Student: What chemical problem does this site pose for a binder?

Tutor: The target is a ferredoxin from a Candidatus Woesearchaeota archaeon. The site mixes nonpolar side chains and exposed loop backbone with charged residues, so a binder must cover greasy surface while accommodating the polar groups beside it.

Student: The target sequence is: MAKYEIEFDQEACIGCGACTSVCEENWEMDDMKAKPKKKIISEKELAKNQQAEEICPVKCITIEKKE

The starting nanobody is: QVQLVESGGGLVQAGGSLRLSCAVSGRTSSIFAMGWFRQAPGKEREFVAGILWEYDFTYVADSAKGRFTISRDNAKNSVYLQMDSLKPEDTALYYCAALDYSRRYGWIEAKNYAYWGQGTQVTVSS

Structure prediction before any mutation:
Amino acid sequence: MAKYEIEFDQEACIGCGACTSVCEENWEMDDMKAKPKKKIISEKELAKNQQAEEICPVKCITIEKKE
Amino acid sequence: QVQLVESGGGLVQAGGSLRLSCAVSGRTSSIFAMGWFRQAPGKEREFVAGILWEYDFTYVADSAKGRFTISRDNAKNSVYLQMDSLKPEDTALYYCAALDYSRRYGWIEAKNYAYWGQGTQVTVSS
């Protein structure tokens, strides 16, 4: 049962909105910053969240495999 | 190996415009992003604008937002920085840089860029 955990550094987020454009299913704008809808995601959800991770101009999103 | 050659710098009066060009050659298949950075005397090199290769996504630093535009010409393997409404504080040595896919996380950070041009001087007089 592959699960992945999202670590999000809200302080580092610059509010560019790029992550929401590639992964609307899990990333939304909350006021001036991005915010994940879920911190624990399935393998099925991984690819779009990885697009959000790399499109971000700063390193504020990290995805780690659980178990 | 990736080689980057900047051109288009010069002396311009405040309010004027310049267009910088960056010719990209060599092994370009692993490039994730291209960036323009600048360094004024006594200051650290800072990010100005960047363009992602696969996402066709651009980002411009707050200091240049609304005035500078980054673009790409795939047919000519070139990246451009259109600089409008130039100010004296834009005076700097401007560098084109390429970021490899393996270093893609945090692509506004200069330290992640492996390939750099020699720089082209932009001087804005008041």

Tutor: Numbering runs sequentially along each chain, with no antibody scheme. All structures and outcomes here are computed, not measured.

Student: Every substitution is in the binder. What does Phe32→Tyr/Trp107→Ile do?

Tutor: It is predicted to impair binding severely, and no reliable pose emerges. In the starting design, Phe32 in CDR1 rests against target Glu54, while Trp107 in CDR3 covers target Cys56 and Pro57 and hydrogen-bonds to that stretch of backbone. Isoleucine lacks the indole's broad face and NH donor, which may matter.

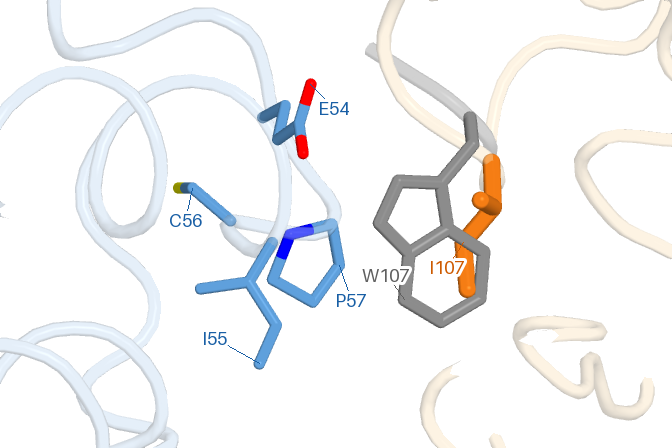
Trp107→Ile overlaid on the earlier pose near target Ile55, Cys56 and Pro57, with the old side chain gray, the new one orange and target residues blue. Each close-up shows one of several predicted models, with close polar atoms joined by dashes; some don't hold up in repeat predictions, and the text doesn't count them.

Student: And Phe57→Asp/Tyr105→Arg?

Tutor: Binding is predicted to be far weaker, with no dependable placement. Phe57 in CDR2 lies on target Ala18 and Ile55, an unlikely home for a carboxylate. The variant also removes the CDR3 ring that lies along target Glu53, Glu54 and Lys59.

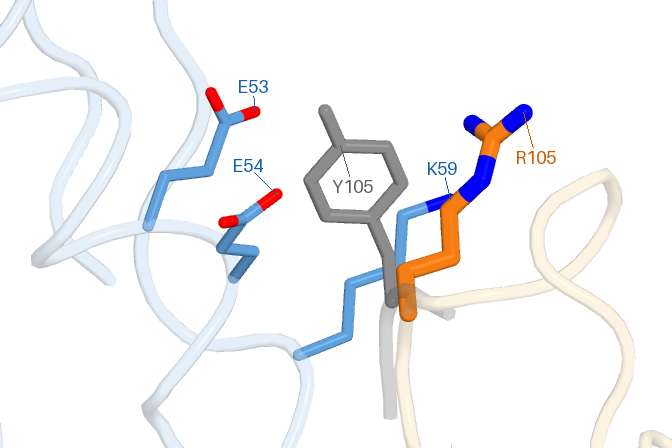
Tyr105→Arg overlaid on the earlier pose near target Glu53, Glu54 and Lys59.

Student: What about Leu52→Val/Trp53→Leu in CDR2?

Tutor: That variant is superior by the score and becomes the current lead. Leu52 touches target Ile55, whereas Val52 has no lasting contact, and neither residue at binder position 53 has one. Trp107 also loses its hydrogen bond to the backbone of target Cys56. These contacts do not explain the gain.

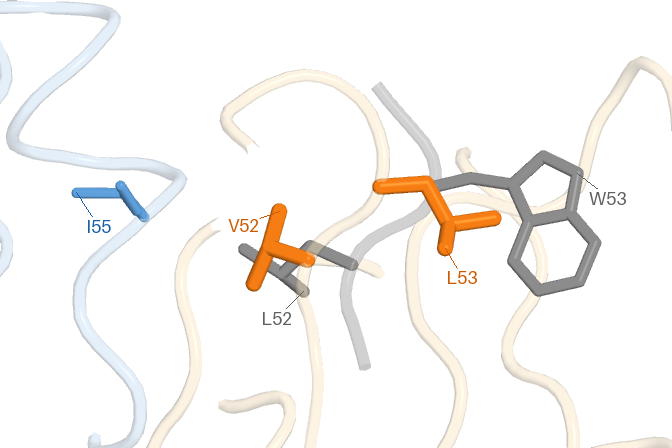
Leu52→Val/Trp53→Leu beside target Ile55.

Student: How does Tyr59→Asn/Tyr101→Lys compare with that lead?

Tutor: It is predicted to diminish binding sharply, leaving the pose uncertain. Tyr59 in CDR2 covers target Ile14 and Cys16, while Tyr101 in CDR3 only grazes target Glu54. Small, polar asparagine is probably a poor cover for that nonpolar patch.

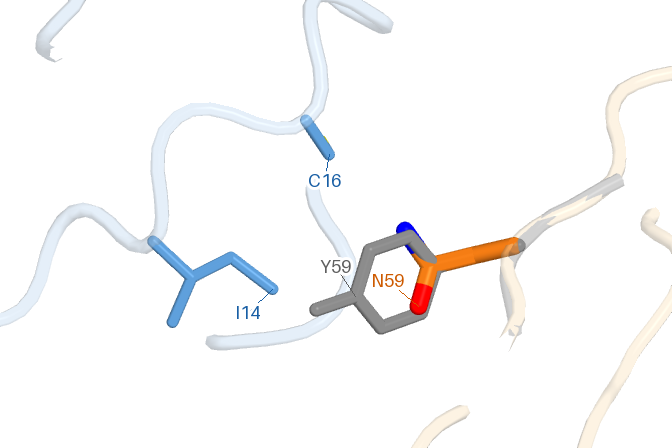
Tyr59→Asn overlaid on the earlier pose near target Ile14 and Cys16.

Student: Suppose CDR3 takes Tyr105→Met/Trp107→Leu.

Tutor: The result is far inferior by the score, with no trustworthy pose. Tyr105 lines the target's charged residues and Trp107 spans target Ile55 to Pro57. The replacements remain hydrophobic, so ring shape or hydrogen bonding may be what is missing.

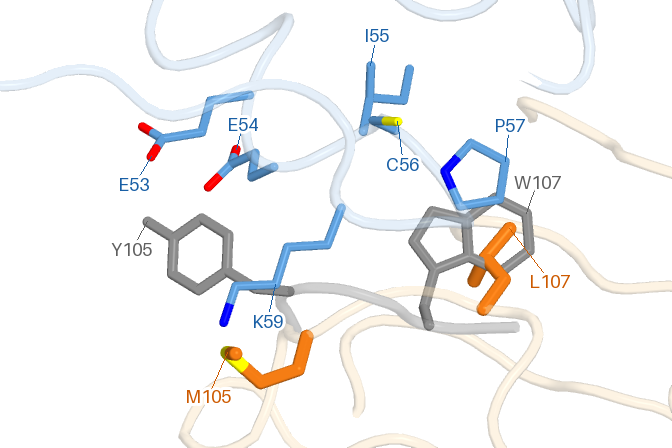
Tyr105→Met/Trp107→Leu overlaid on the earlier pose along target Glu53 to Pro57 and Lys59.

Student: And Phe32→Ile/Ile108→Arg?

Tutor: This is predicted to impair binding greatly, and the model cannot settle on a complex. In the lead, Ile108 in CDR3 sits against target Pro57 and Val58 and pairs its backbone with the proline's. A charge may fit badly there, though Phe32's ring also disappears from beside target Glu54.

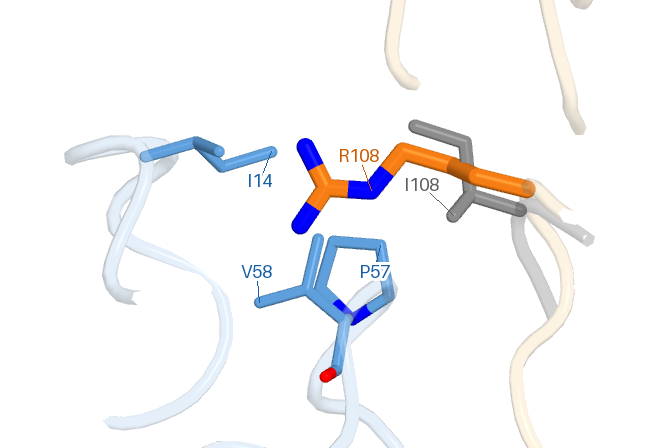
Ile108→Arg overlaid on the earlier pose near target Pro57 and Val58.

Student: What comes of Glu54→Arg/Tyr59→Leu?

Tutor: It is predicted to bind more tightly and is now the current lead, retaining Val52 and Leu53. The binder's Glu54 sits close to the target's own Glu54, and arginine replaces that like-charge pairing with a salt bridge. Leu59 keeps target Ile14 and trades Cys16 for Pro57. Relieving repulsion is a plausible cause, but neither substitution is tested alone.

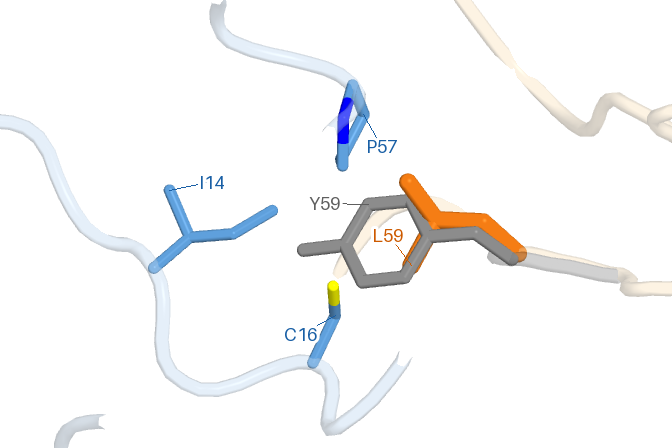
Tyr59→Leu among target Ile14, Cys16 and Pro57.

Student: From there, what about Tyr55→Arg/Leu59→Phe?

Tutor: That is predicted to diminish binding substantially. Tyr55 in CDR2 nestles among target Val22, Gln51, Glu54 and Ile55, hydrogen-bonding to the glutamate. Arg55 bonds to Gln51 instead and loses the glutamate. Phe59 adds target Cys16 and binder Val52 reaches target Ile55, but these additions apparently do not compensate.

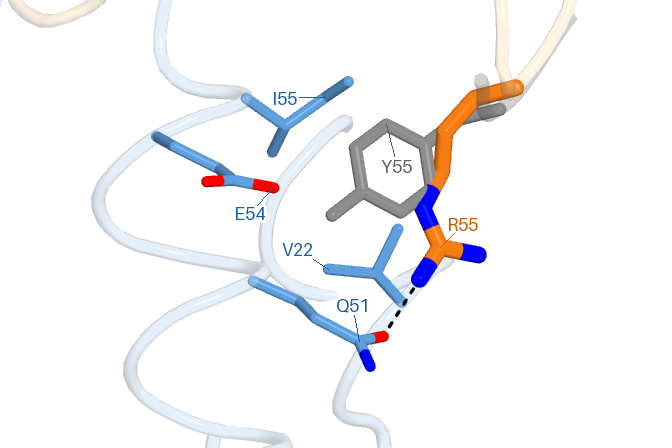
Tyr55→Arg among target Val22, Gln51, Glu54 and Ile55.

Student: And Tyr105→Arg/Gly106→Leu?

Tutor: By the score, it is markedly inferior. Arg105 gains a salt bridge to target Glu53 and a backbone hydrogen bond to target Lys59, but gives up tyrosine's contact with target Glu54. Leu106 presses on target Val58, which glycine only skims. Binder Phe57 and Leu59 also pick up target Gly17 and Cys16, respectively. Perhaps the lost ring or altered loop outweighs all these gains.

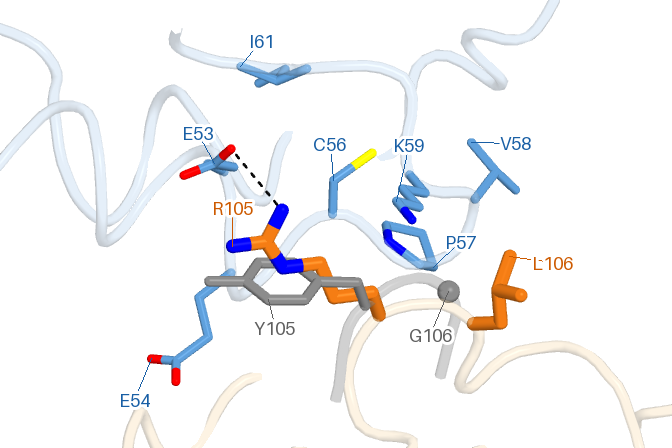
Tyr105→Arg/Gly106→Leu near target Glu53, Glu54, Val58 and Lys59.

Student: How does Arg54→Tyr/Arg104→Leu fare?

Tutor: It is predicted to bind much more weakly, without a credible pose. Arg54 and CDR3's Arg104 both form salt bridges with target Glu54, and neutral replacements presumably leave that carboxylate short of partners.

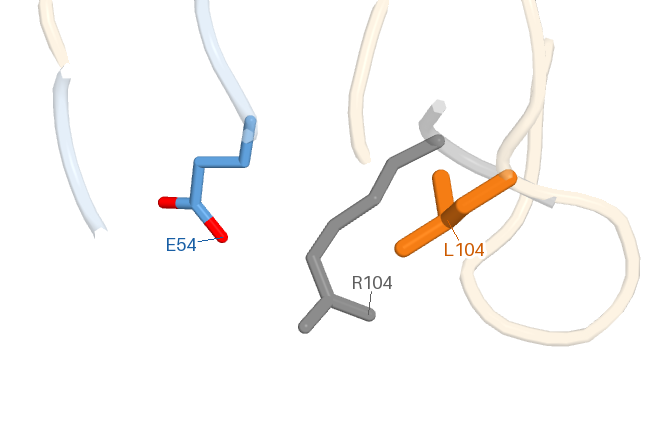
Arg104→Leu overlaid on the earlier pose beside target Glu54.

Student: What about Tyr55→Phe/Tyr101→Ile?

Tutor: The pair is predicted to impair binding heavily. In the current lead, both tyrosines hydrogen-bond to target Glu54. Phe55 keeps the same packing partners without that bond, and Ile101 loses steady contact. This suggests that at least one of the hydroxyls matters.

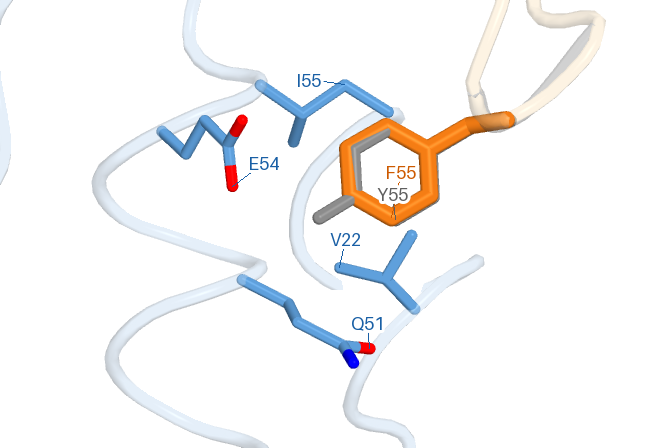
Tyr55→Phe among target Val22, Gln51, Glu54 and Ile55.

Student: And Gly106→Glu/Ile108→Gly?

Tutor: That is far inferior by the score. Glu106 lies against target Lys59 without forming a salt bridge. Gly108 preserves the backbone hydrogen bond to target Pro57 but loses isoleucine's packing on it. Lost nonpolar cover or changed loop flexibility could be responsible.

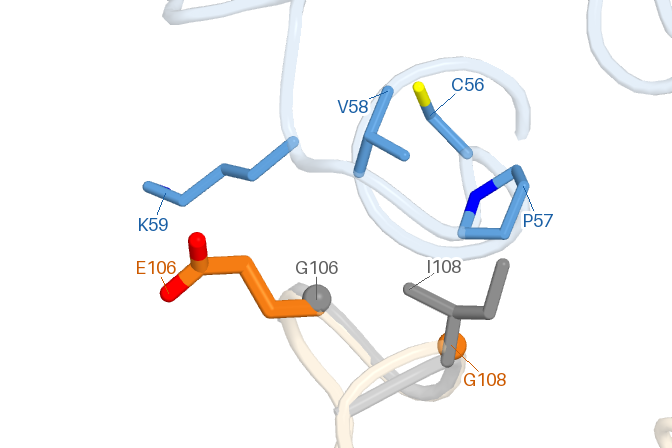
Gly106→Glu/Ile108→Gly along target Cys56 to Lys59.

Student: What happens with Phe57→Ile/Trp107→Ile?

Tutor: It is predicted to diminish binding drastically, and no convincing complex appears. Phe57 now spans target Cys16, Ala18 and Ile55, while Trp107 covers target Pro57 and bonds to the backbone of target Ile55. Compact, branched side chains probably cannot match the reach of these rings.

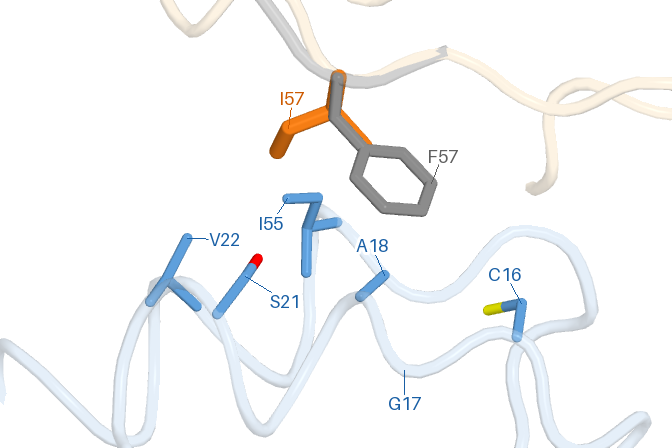
Phe57→Ile overlaid on the earlier pose near target Cys16, Ala18 and Ile55.

Student: And Gly106→Phe/Trp107→Phe?

Tutor: Much weaker binding is predicted, and the pose is unresolved. Phe107 stays aromatic but has no NH to offer the target backbone. Phe106 adds bulk where glycine brushes target Cys56 to Lys59, so crowding is another possibility.

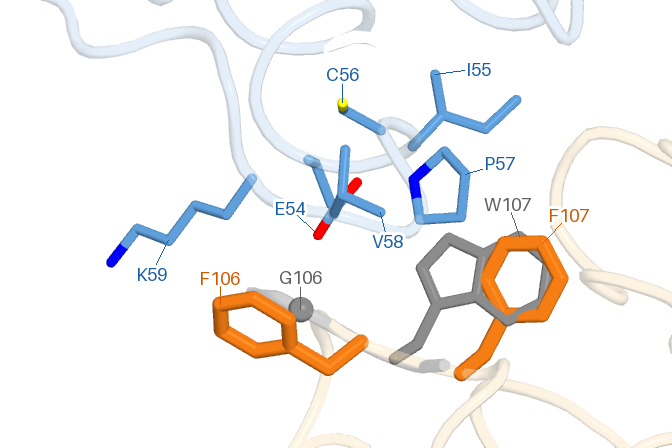
Gly106→Phe/Trp107→Phe near target Ile55 to Lys59.

Student: How about Phe32→Trp/Phe57→Arg?

Tutor: It is predicted to impair binding considerably. Trp32 still meets target Glu54. Arg57 keeps target Ala18 and Ile55 but exchanges packing on target Cys16 for a hydrogen bond to its backbone. That bond may not repay placing a charge on nonpolar surface.

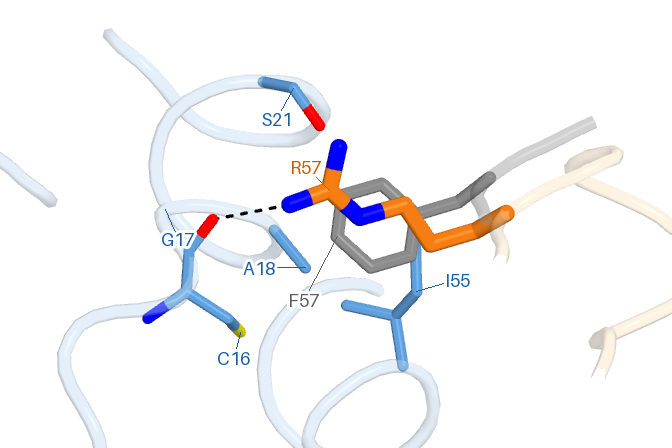
Phe57→Arg near target Cys16, Ala18 and Ile55.

Student: What does Phe57→Leu/Leu59→Val do?

Tutor: The variant is greatly inferior by the score. Leu57 holds target Ala18 and Ile55 but loses Cys16, while Val59 loses target Ile14 and scarcely reaches Pro57. Both side chains shrink, which likely leaves the patch underfilled.

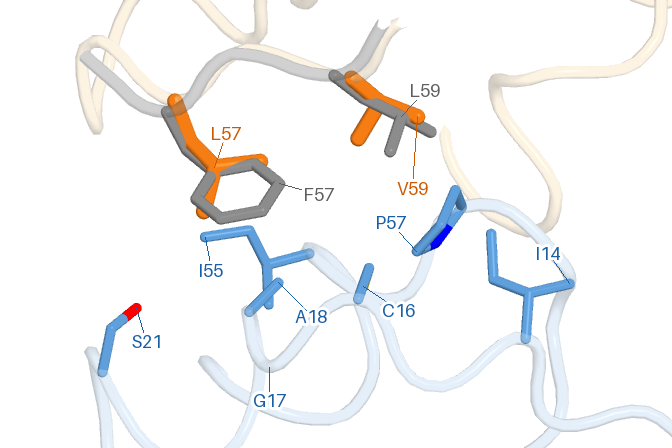
Phe57→Leu/Leu59→Val near target Ile14, Cys16, Ala18, Ile55 and Pro57.

Student: And Phe32→Met/Tyr105→Pro?

Tutor: It is predicted to bind far more weakly. Met32 retains the contact with target Glu54, but Pro105 abandons target Glu53 and Glu54 and hardly meets Lys59. Proline's short reach and constrained backbone are plausible causes.

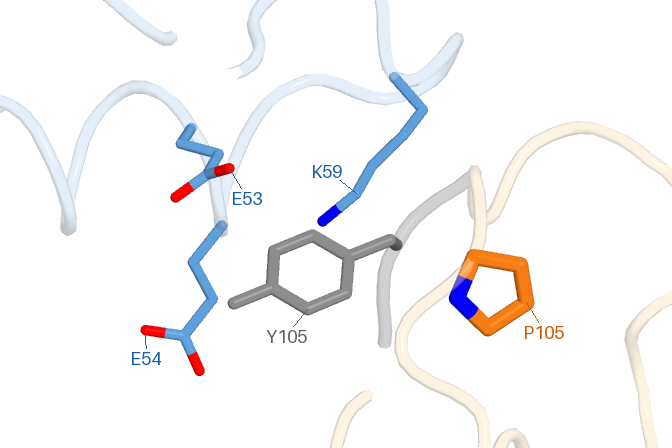
Tyr105→Pro near target Glu53, Glu54 and Lys59.

Student: What about Arg54→Lys/Ile108→Ser?

Tutor: This is predicted to diminish binding steeply, with no reliable pose. Lysine keeps the charge facing target Glu54, though with different geometry, and serine removes nonpolar bulk from beside target Pro57. Either could account for the loss.

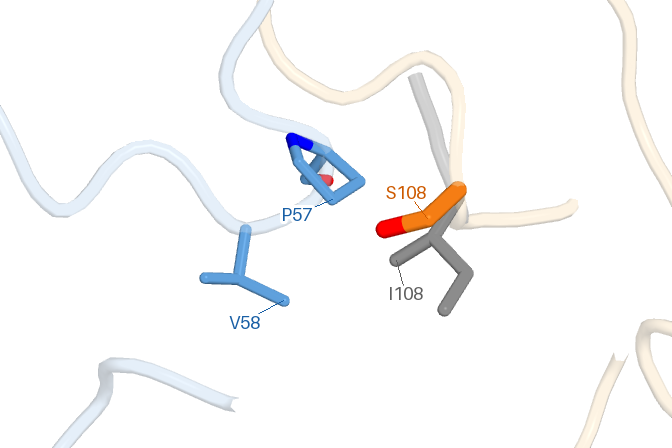
Ile108→Ser overlaid on the earlier pose near target Pro57 and Val58.

Student: And Arg54→Thr/Phe57→Ala?

Tutor: Binding is predicted to be strongly impaired. Thr54 loses the salt bridge to target Glu54 and finds no stable replacement. Ala57 keeps only target Ile55, releasing Cys16 and Ala18. Charge pairing and packing both recede, and their costs cannot be separated.

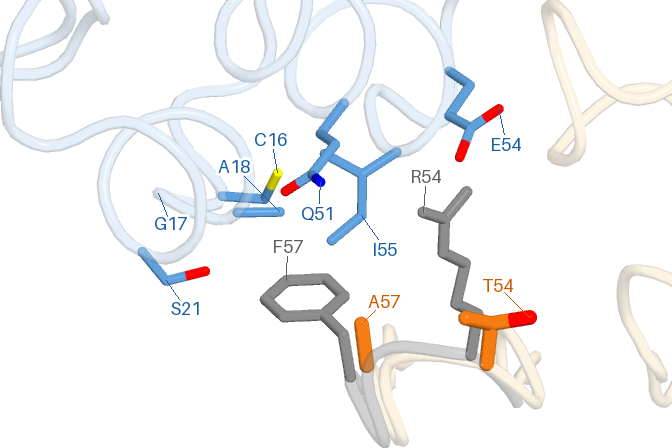
Arg54→Thr/Phe57→Ala near target Cys16, Ala18, Glu54 and Ile55.

Student: Which design is best overall?

Tutor: The one carrying Leu52→Val/Trp53→Leu/Glu54→Arg/Tyr59→Leu. It is predicted to bind far more tightly than the start, with a confidently modelled interface.

Its sequence is: QVQLVESGGGLVQAGGSLRLSCAVSGRTSSIFAMGWFRQAPGKEREFVAGIVLRYDFTLVADSAKGRFTISRDNAKNSVYLQMDSLKPEDTALYYCAALDYSRRYGWIEAKNYAYWGQGTQVTVSS

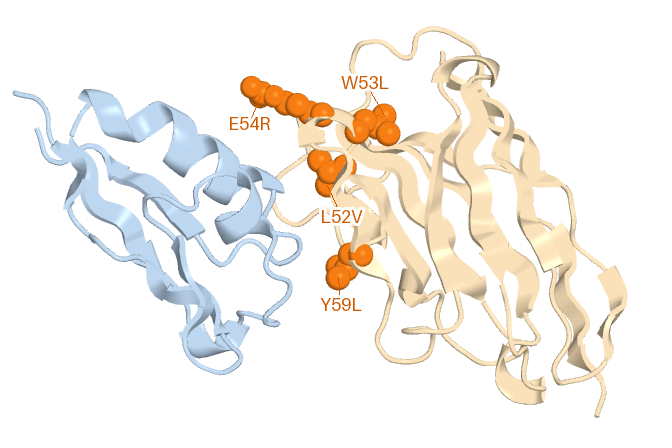
The final complex, with the target pale blue, the binder pale orange and side chains that differ from the start as orange spheres.

Student: So what does this target want from a binder?

Tutor: The predictions favor surrounding target Glu54 with positive charges and hydrogen-bond donors: binder Arg54 and Arg104 for salt bridges, and Tyr55 and Tyr101 for hydroxyls, with Phe32 and Tyr105 packed alongside. On the nonpolar surface, they favor the binder's Phe57 over target Cys16, Ala18 and Ile55, and its Leu59 between target Ile14 and Pro57. Binder Trp107 and Ile108 cover that proline and hydrogen-bond to the target backbone, next to a small Gly106.

They disfavor an acid facing target Glu54, charged or undersized residues on the nonpolar patch, and trading the contacting rings for new polar bonds. Because every variant changes a pair of residues, these preferences are inferences about each position.